Mutating a minibinder against fibroblast growth factor 1

The target is fibroblast growth factor 1, a signaling protein that promotes cell growth. The site spans a helical stretch near its N-terminus, the loop that follows, and neighboring strands and loops.

Target sequence: MAEGEITTFTALTEKFNLPPGNYKKPKLLYCSNGGHFLRILPDGTVDGTRDRSDQHIQLQLSAESVGEVYIKSTETGQYLAMDTDGLLYGSQTPNEECLFLERLEENHYNTYISKKHAEKNWFVGLKKNGSCKRGPRTHYGQKAILFLPLPVSSD

The starting binder has 78 residues and three helices: SLSPKEDINIITNRVDIFLHLRAEGRASENARRRLRARIRAKIKRFKRLVSESKGWSAEKKRLENYIMFLENLLILLQ

Predicted complex (target, then binder):
């Protein structure tokens, strides 16, 4: 029954000449503040870079439930996480610090709130210079917390 | 405001996510209702754009196809 719904959905996208769903496809998360792509480095440091060819900006978003996502580097397998001080880091294993509430905002942009710290409204954010913005310094309305999911291939 | 193509891509991705979660028994009724409401809002927007179009155009035909696609998605998400 549920598998039939996915097949029906796929057939509909084909019938109407639309791309299939990209749920499983890797994405880039482009931050509107400063124009950086979110990056999870092999040592677990999280920052941003403007280099679209960087190997550590290819991320797979996987849903735990609708609106709740893990964000994983396809290169290293690390999960984006936010610690108790609001610092973003890369975790080798998924844990409760790795869950983010994904919300659709205007103009395709999304925000990501740490689920573990949701009552504090701690967002994933990048400063204009590409360094991480700590959770306590984030709030809705900032450009720093707006990310546009883009396909890895630039077409 | 988003282009119609951008709206369709977002909705397609959200439906894809929802259906995979429903297949795993992890979709909520609230998520279904919100997604359906978003689709209905886009149908309304696209119908308005069609009614504002003058004459015949490829864009008008694309919008009409988008509307039919979205209506089928509402049926799928019952």
């Amino acid at each position: 029954m549920a598998e039939g719904e996915i097949t029906t959905f796929t057939a509909l996208t084909e019938k109407f000449n639309l791309p299939p769903g990209n749920y499983k496809k890797p994405k880039l998360l482009y931050c509107s503040n400063g124009g950086h792509f979110l990056r999870i480095l092999p040592d677990g440091t999280v920052d941003g870079t403007r280099d679209r060819s960087d190997q550590h900006i290819q991320l797979q978003l996987s849903a735990e439930s609708v609106g709740e996502v893990y964000i994983k580097s396809t290169e290293t397998g690390q999960y984006l996480a936010m610690d108790t001080d609001g610092l973003l880091y890369g975790s080798q294993t998924p844990n409760e610090e790795c869950l983010f509430l994904e919300r659709l905002e205007e103009n395709h942009y999304n925000t990501y709130i740490s689920k573990k710290h949701a009552e504090k409204n701690w967002f994933v954010g990048l400063k204009k210079n590409g360094s991480c913005k700590r959770g306590p310094r984030t709030h809705y309305g900032q450009k720093a917390i707006l990310f546009l999911p883009l396909p890895v291939s630039s077409d | 405001s988003l282009s119609p193509k951008e709206d369709i891509n977002i909705i397609t991705n959200r439906v894809d996510i929802f259906l995979h979660l429903r297949a795993e028994g992890r979709a909520s009724e609230n998520a279904r209702r919100r997604l359906r409401a978003r689709i209905r809002a886009k149908i309304k927007r696209f119908k308005r754009l069609v009614s504002e179009s003058k004459g015949w155009s490829a864009e008008k035909k694309r919008l009409e196809n988008y509307i039919m696609f979205l209506e089928n998605l509402l049926i799928l998400l019952q």

Nothing here has been measured, and all structures and effects on binding are computed predictions. Each mutant is built on the best design so far, and its mutations are carried forward only if it ranks higher.

The first mutant combines I17L and F69D. Binder Ile17, in helix 1, touches target Tyr23, while Phe69, in helix 3, lies against target Leu12, Thr13, Phe16 and Leu18. Compared with the starting design, the prediction is far worse. No reliable pose emerges. A charge facing that greasy patch is the likelier culprit, although the mutations are not separated.

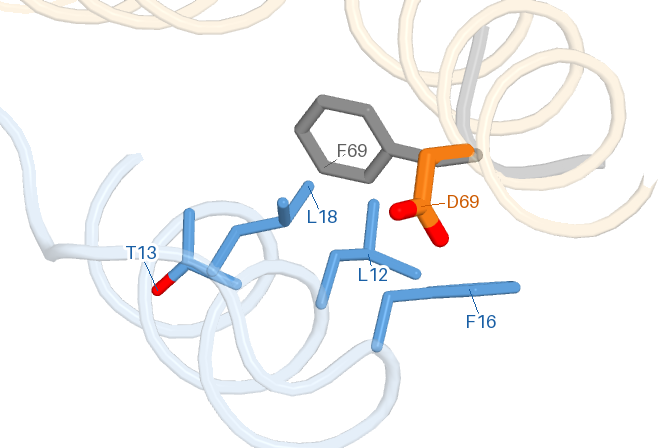
F69D overlaid on the earlier pose, with the old side chain gray, the new one orange, and target Leu12, Thr13, Phe16 and Leu18 blue. Dashes in these pictures mark polar contacts in a single prediction; the text counts only contacts that most of the models share.

R22F and F69W replace helix 1's Arg22, which forms a salt bridge with target Glu5, and the same Phe69. When modeled, the pair appears to impair binding. The binder's placement is uncertain, but losing the charge pair or crowding the patch with tryptophan could each be responsible.

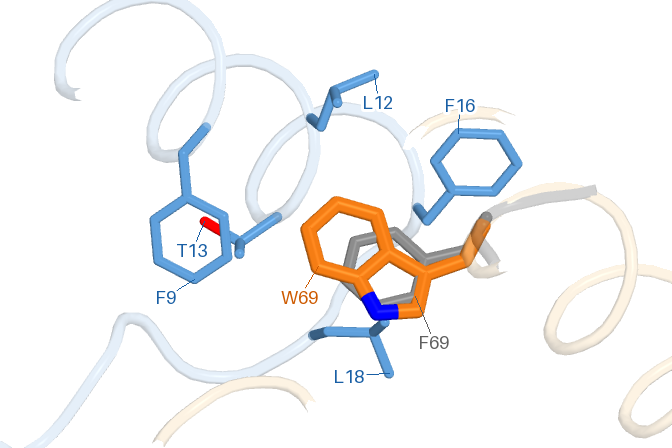
F69W overlaid on the earlier pose, beside target Phe9, Leu12, Phe16 and Leu18.

L76P changes a helix 3 leucine that rests on target Glu5, Thr8 and Phe9. This mutant is predicted to perform worse than the starting design. It has no dependable pose. Proline lacks a backbone amide hydrogen, so it may fray the helix as well as remove leucine's packing.

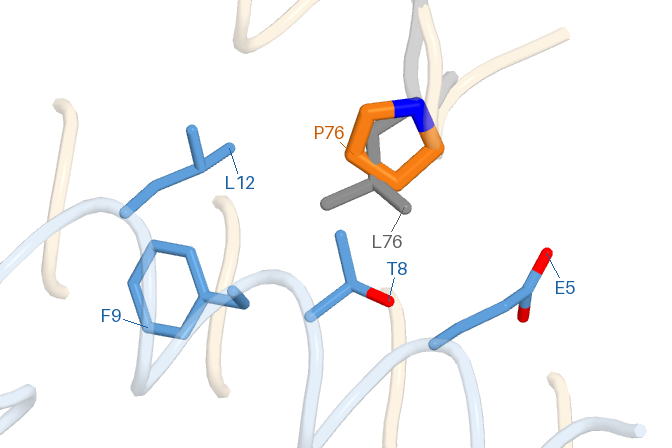
L76P overlaid on the earlier pose, beside target Glu5, Thr8 and Phe9.

D16S alters helix 1's Asp16, which touches target Phe9 and Gly21 and hydrogen-bonds to the backbone of Tyr23. Predicted binding is impaired. The new contacts cannot be assigned with confidence, but serine may be too short to reach that backbone.

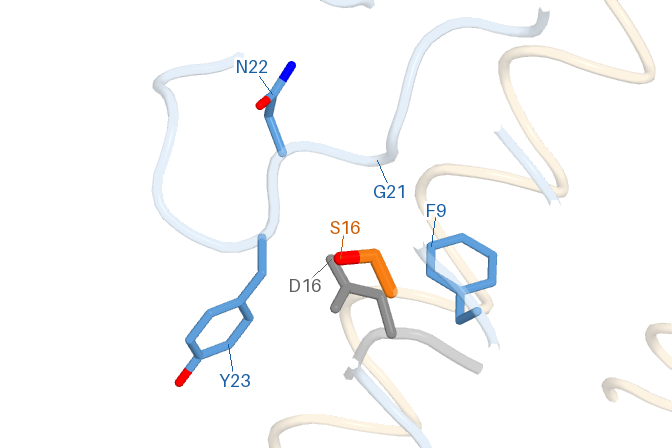
D16S with target Phe9, Gly21, Asn22 and Tyr23.

I10Q and L21V both fall in helix 1, where Ile10 touches target Leu104 and His108, and Leu21 touches target Ala63, Ser65 and Val66. Together they render the binder more potent in the prediction, and both are kept. Gln10 retains the Leu104 contact, and Val21 keeps the leucine's partners. These contacts do not explain the gain.

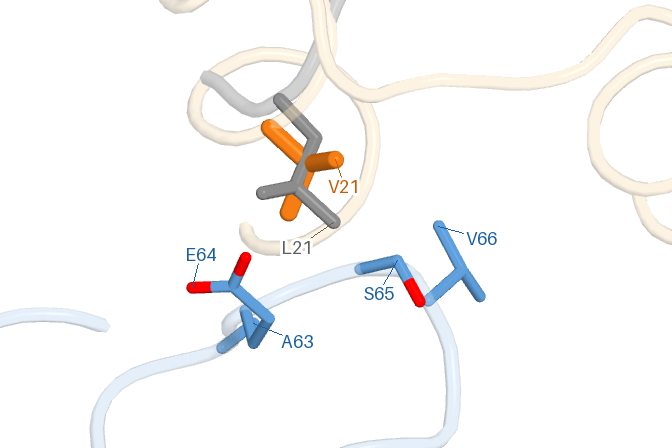
L21V with target Ala63, Glu64, Ser65 and Val66.

D7Q and N13Y change helix 1's Asp7, which has no stable target contact, and Asn13, which grazes target Gly21 and Asn22. Relative to the best design so far, the prediction is far better, and both are carried forward. Gln7 meets target His108, while Tyr13 lies against target Lys27, Glu102 and Pro149 and hydrogen-bonds to Glu102. Binder Leu2 also gains target Tyr109 and Leu148, though binder Glu6 loses target His108. Tyrosine's ring and hydroxyl plausibly bridge a gap that asparagine cannot, but Gln7 may share the credit.

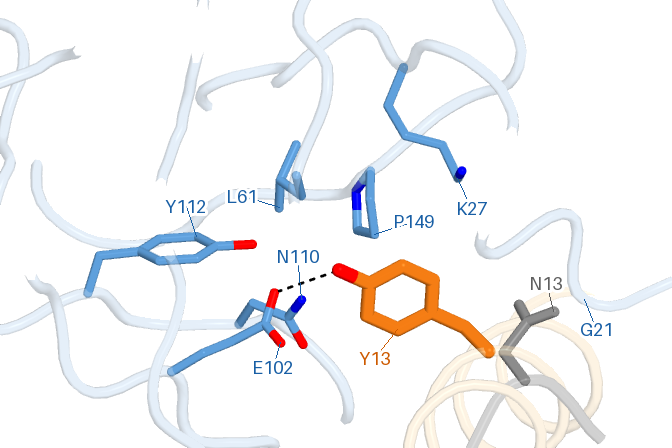
N13Y with target Gly21, Lys27, Glu102 and Pro149.

Q7E and R26K replace binder Gln7, on target His108, and the loop residue Arg26, which hydrogen-bonds to the backbone of target Ala63 and Glu64. The modeled pair appears to impair binding severely. Glu7 has no lasting contact, and Lys26 only brushes target Glu64, Ser65 and Val66. Lysine may be unable to mimic arginine's branched hydrogen bonding, but neither loss can be singled out.

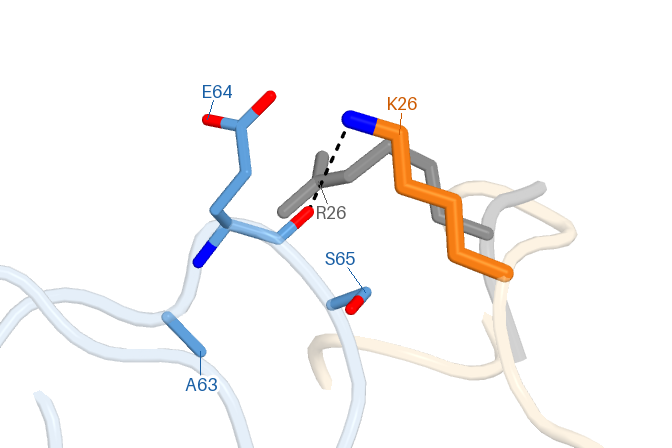
R26K with target Ala63, Glu64 and Ser65.

Q7E is next paired with N72L, at a helix 3 asparagine touching target Leu12. In the prediction, this mutant performs about on par with the best design so far, and it is not kept. Glu7 holds target His108 this time, and Leu72 touches target Phe16 as well as Leu12. An added hydrophobic contact need not bring a net gain.

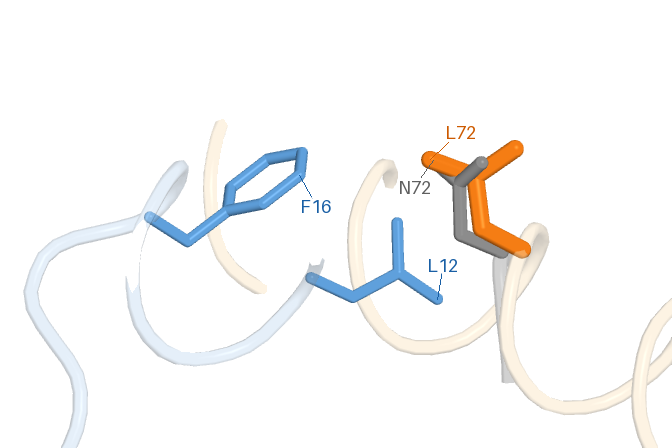
N72L with target Leu12 and Phe16.

T12I changes a helix 1 threonine lying against target Phe9. Predicted binding is improved, and the mutation is kept. Ile12 reaches target Phe9, Thr13 and Leu18, and binder Leu73 picks up target Leu12. Isoleucine keeps threonine's branched shape but trades the hydroxyl for a larger nonpolar group, which probably fills this patch better.

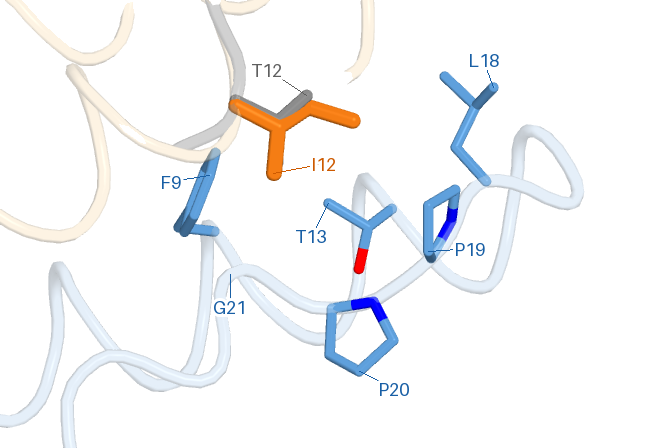
T12I with target Phe9, Thr13 and Leu18.

V15A and F69N replace helix 1's Val15, on target Phe9, and Phe69, on target Leu12, Thr13, Phe16 and Leu18. They are predicted to render the binder less potent. Ala15 loses steady contact, and Asn69 keeps only Leu18. New contacts elsewhere, including a hydrogen bond from binder Lys42 to target His108, apparently cannot make up for the lost nonpolar packing.

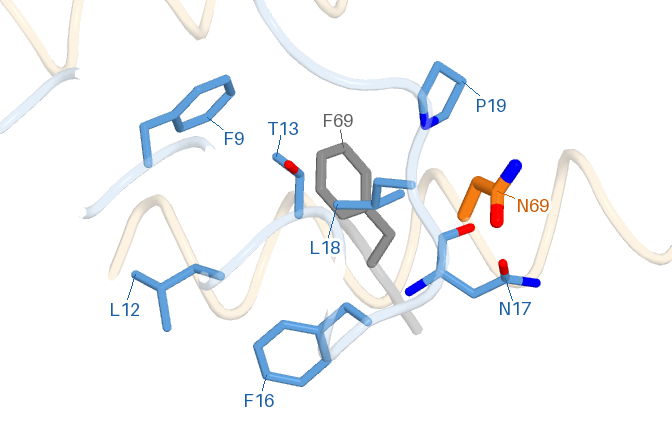
F69N with target Leu12, Thr13, Phe16 and Leu18.

Y13K and D16P alter binder Tyr13, bonded to target Glu102, and Asp16, now bonded to the backbone of target Asn22 and Tyr23. Set against the best design so far, the prediction is far worse. No trustworthy pose is found. Proline probably distorts helix 1, and lysine lacks tyrosine's flat packing surface, so either could contribute.

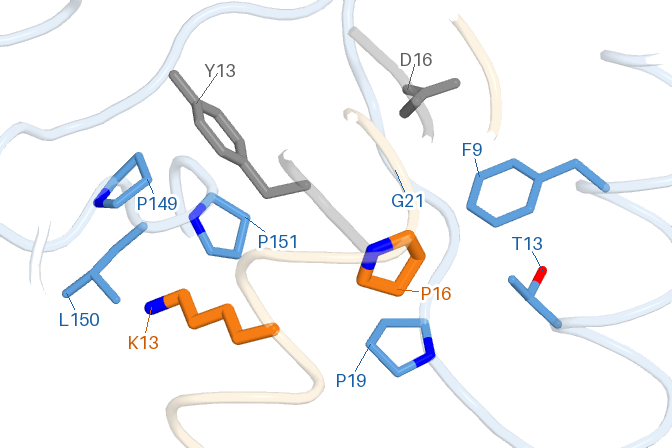
D16P and Y13K overlaid on the earlier pose, beside target Phe9, Gly21 and Pro149.

L19K and A23E sit late in helix 1, where Leu19 touches target Glu5 and Phe9, and Ala23 touches target Ala2. Modeling suggests that they greatly impair binding. Neither new residue holds a target contact, and binder Ile12 loses target Thr13. Charged side chains are costly to bury and may prefer water to this surface.

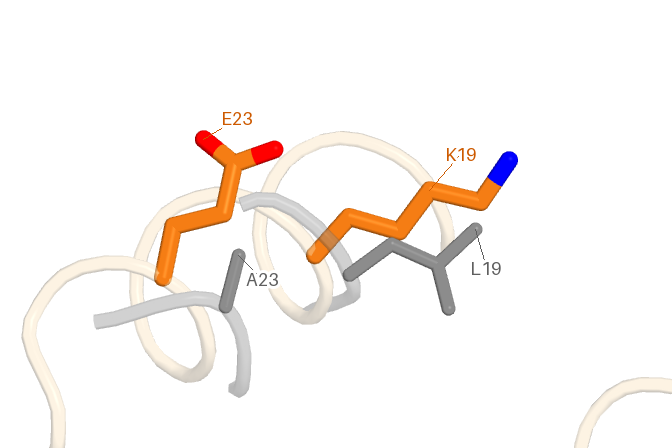
L19K and A23E, with the old binder overlaid on the new pose and no target residue near enough to draw.

D16A removes the binder carboxylate that bonds to the backbone of target Asn22 and Tyr23. The mutant is predicted to perform far worse than the best design so far. Ala16 still touches target Phe9 and Gly21, but the hydrogen bonds vanish, as do those from binder Gln10 to target His108 and Asn110. Together with the serine result, this suggests that aspartate's reach and hydrogen bonding anchor the helix.

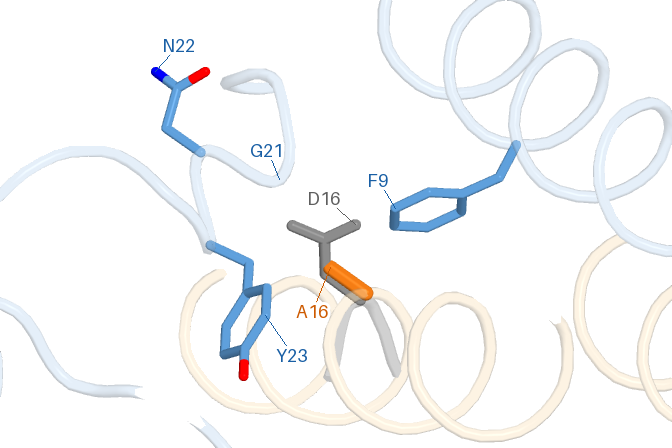
D16A with target Phe9, Gly21, Asn22 and Tyr23.

Y13Q and L19A replace binder Tyr13, on target Lys27, Glu102 and Pro149, and Leu19, on target Glu5 and Phe9. Computed binding is sharply impaired. Without a reliable pose the cause is uncertain, though both mutations remove packing surface.

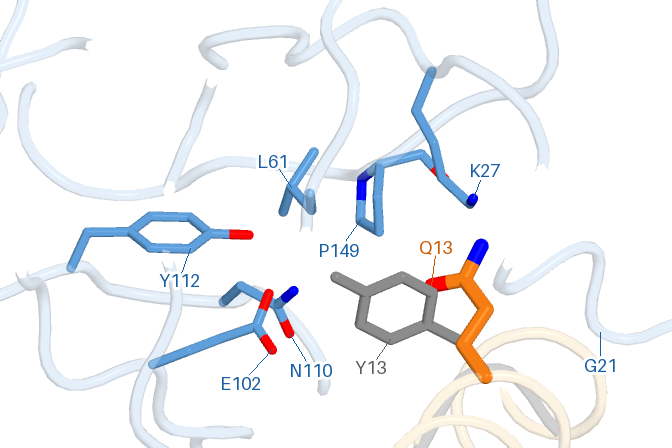
Y13Q overlaid on the earlier pose, beside target Lys27, Glu102 and Pro149.

Y13N alone returns that tyrosine to the starting asparagine. It is predicted to render the binder far less potent. Asn13 touches target Asn22 and bonds to its backbone, but misses the tyrosine's partners. Binder Leu2 loses target Tyr109 and Leu148, and Gln7 loses target His108. This isolates the value of Tyr13, which probably also helps seat the binder's N-terminal end.

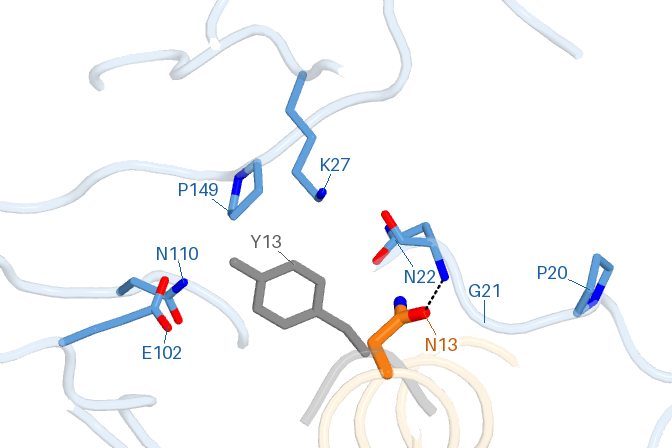
Y13N with target Asn22, Lys27, Glu102 and Pro149.

R26K and K60R change binder Arg26, bonded to the backbone of target Ala63 and Glu64, and helix 3's Lys60, which has no regular target partner. Compared with the best design so far, the prediction is roughly equivalent, and neither is kept. Lys26 again only skims the target, and Arg60 gains no partner. The Arg26 bonds seem dispensable here. Since Q7E and R26K are each tolerated in other company, their poor showing together remains unexplained.

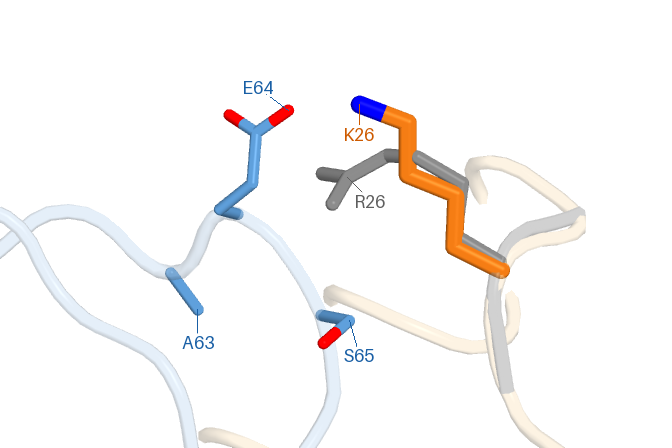
R26K beside target Ala63, Glu64 and Ser65.

L2Y and N65L alter Leu2, in the binder's opening loop against target His108, Tyr109 and Leu148, and helix 3's Asn65, on target Phe16. As modeled, they appear to weaken binding greatly. Tyr2 shifts to target Glu106 and Asn107, Leu65 scarcely reaches Phe16, and binder Gln10 loses its bond to the backbone of target His108. The larger ring may not fit leucine's niche, although N65L could also contribute.

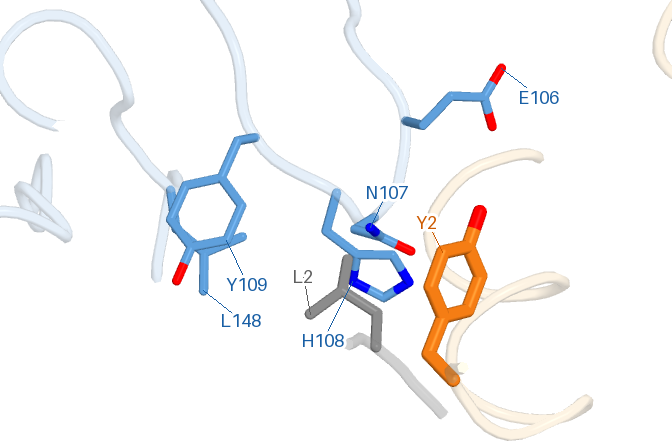
L2Y with target Glu106, Asn107, His108, Tyr109 and Leu148.

The best design overall carries D7Q, I10Q, T12I, N13Y and L21V. It ranks far above the start, with a confidently predicted interface.

Final sequence: SLSPKEQINQIIYRVDIFLHVRAEGRASENARRRLRARIRAKIKRFKRLVSESKGWSAEKKRLENYIMFLENLLILLQ

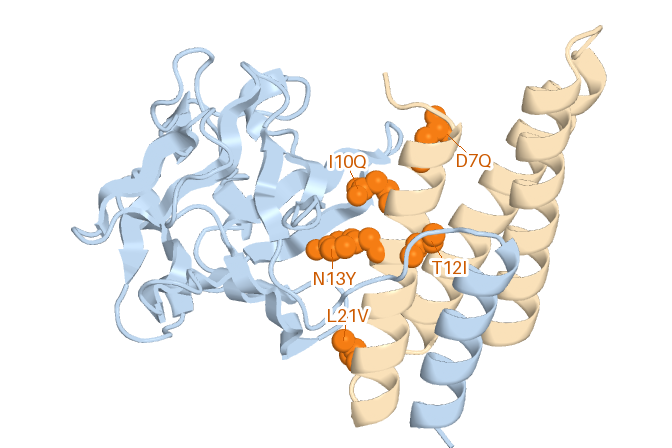
The final complex, with the target pale blue, the binder pale orange, and side chains that differ from the start as orange spheres.

The predictions favor a binder that covers the target's Phe9, Leu12, Phe16 and Leu18 with nonpolar side chains. On the binder, that means isoleucine at 12 and leucine at 76 and, judging from paired mutations, Val15, Leu19 and Phe69. They also favor two specific anchors: Asp16, bonding to the backbone of target Asn22 and Tyr23, and Tyr13, reaching target Lys27, Glu102 and Pro149. Binder Gln7, Gln10 and Val21 are supported only as members of pairs, and Leu2 seems worth preserving. The predictions argue against charged or small polar residues facing the hydrophobic patch, proline in the contacting helices, and shortening either anchor.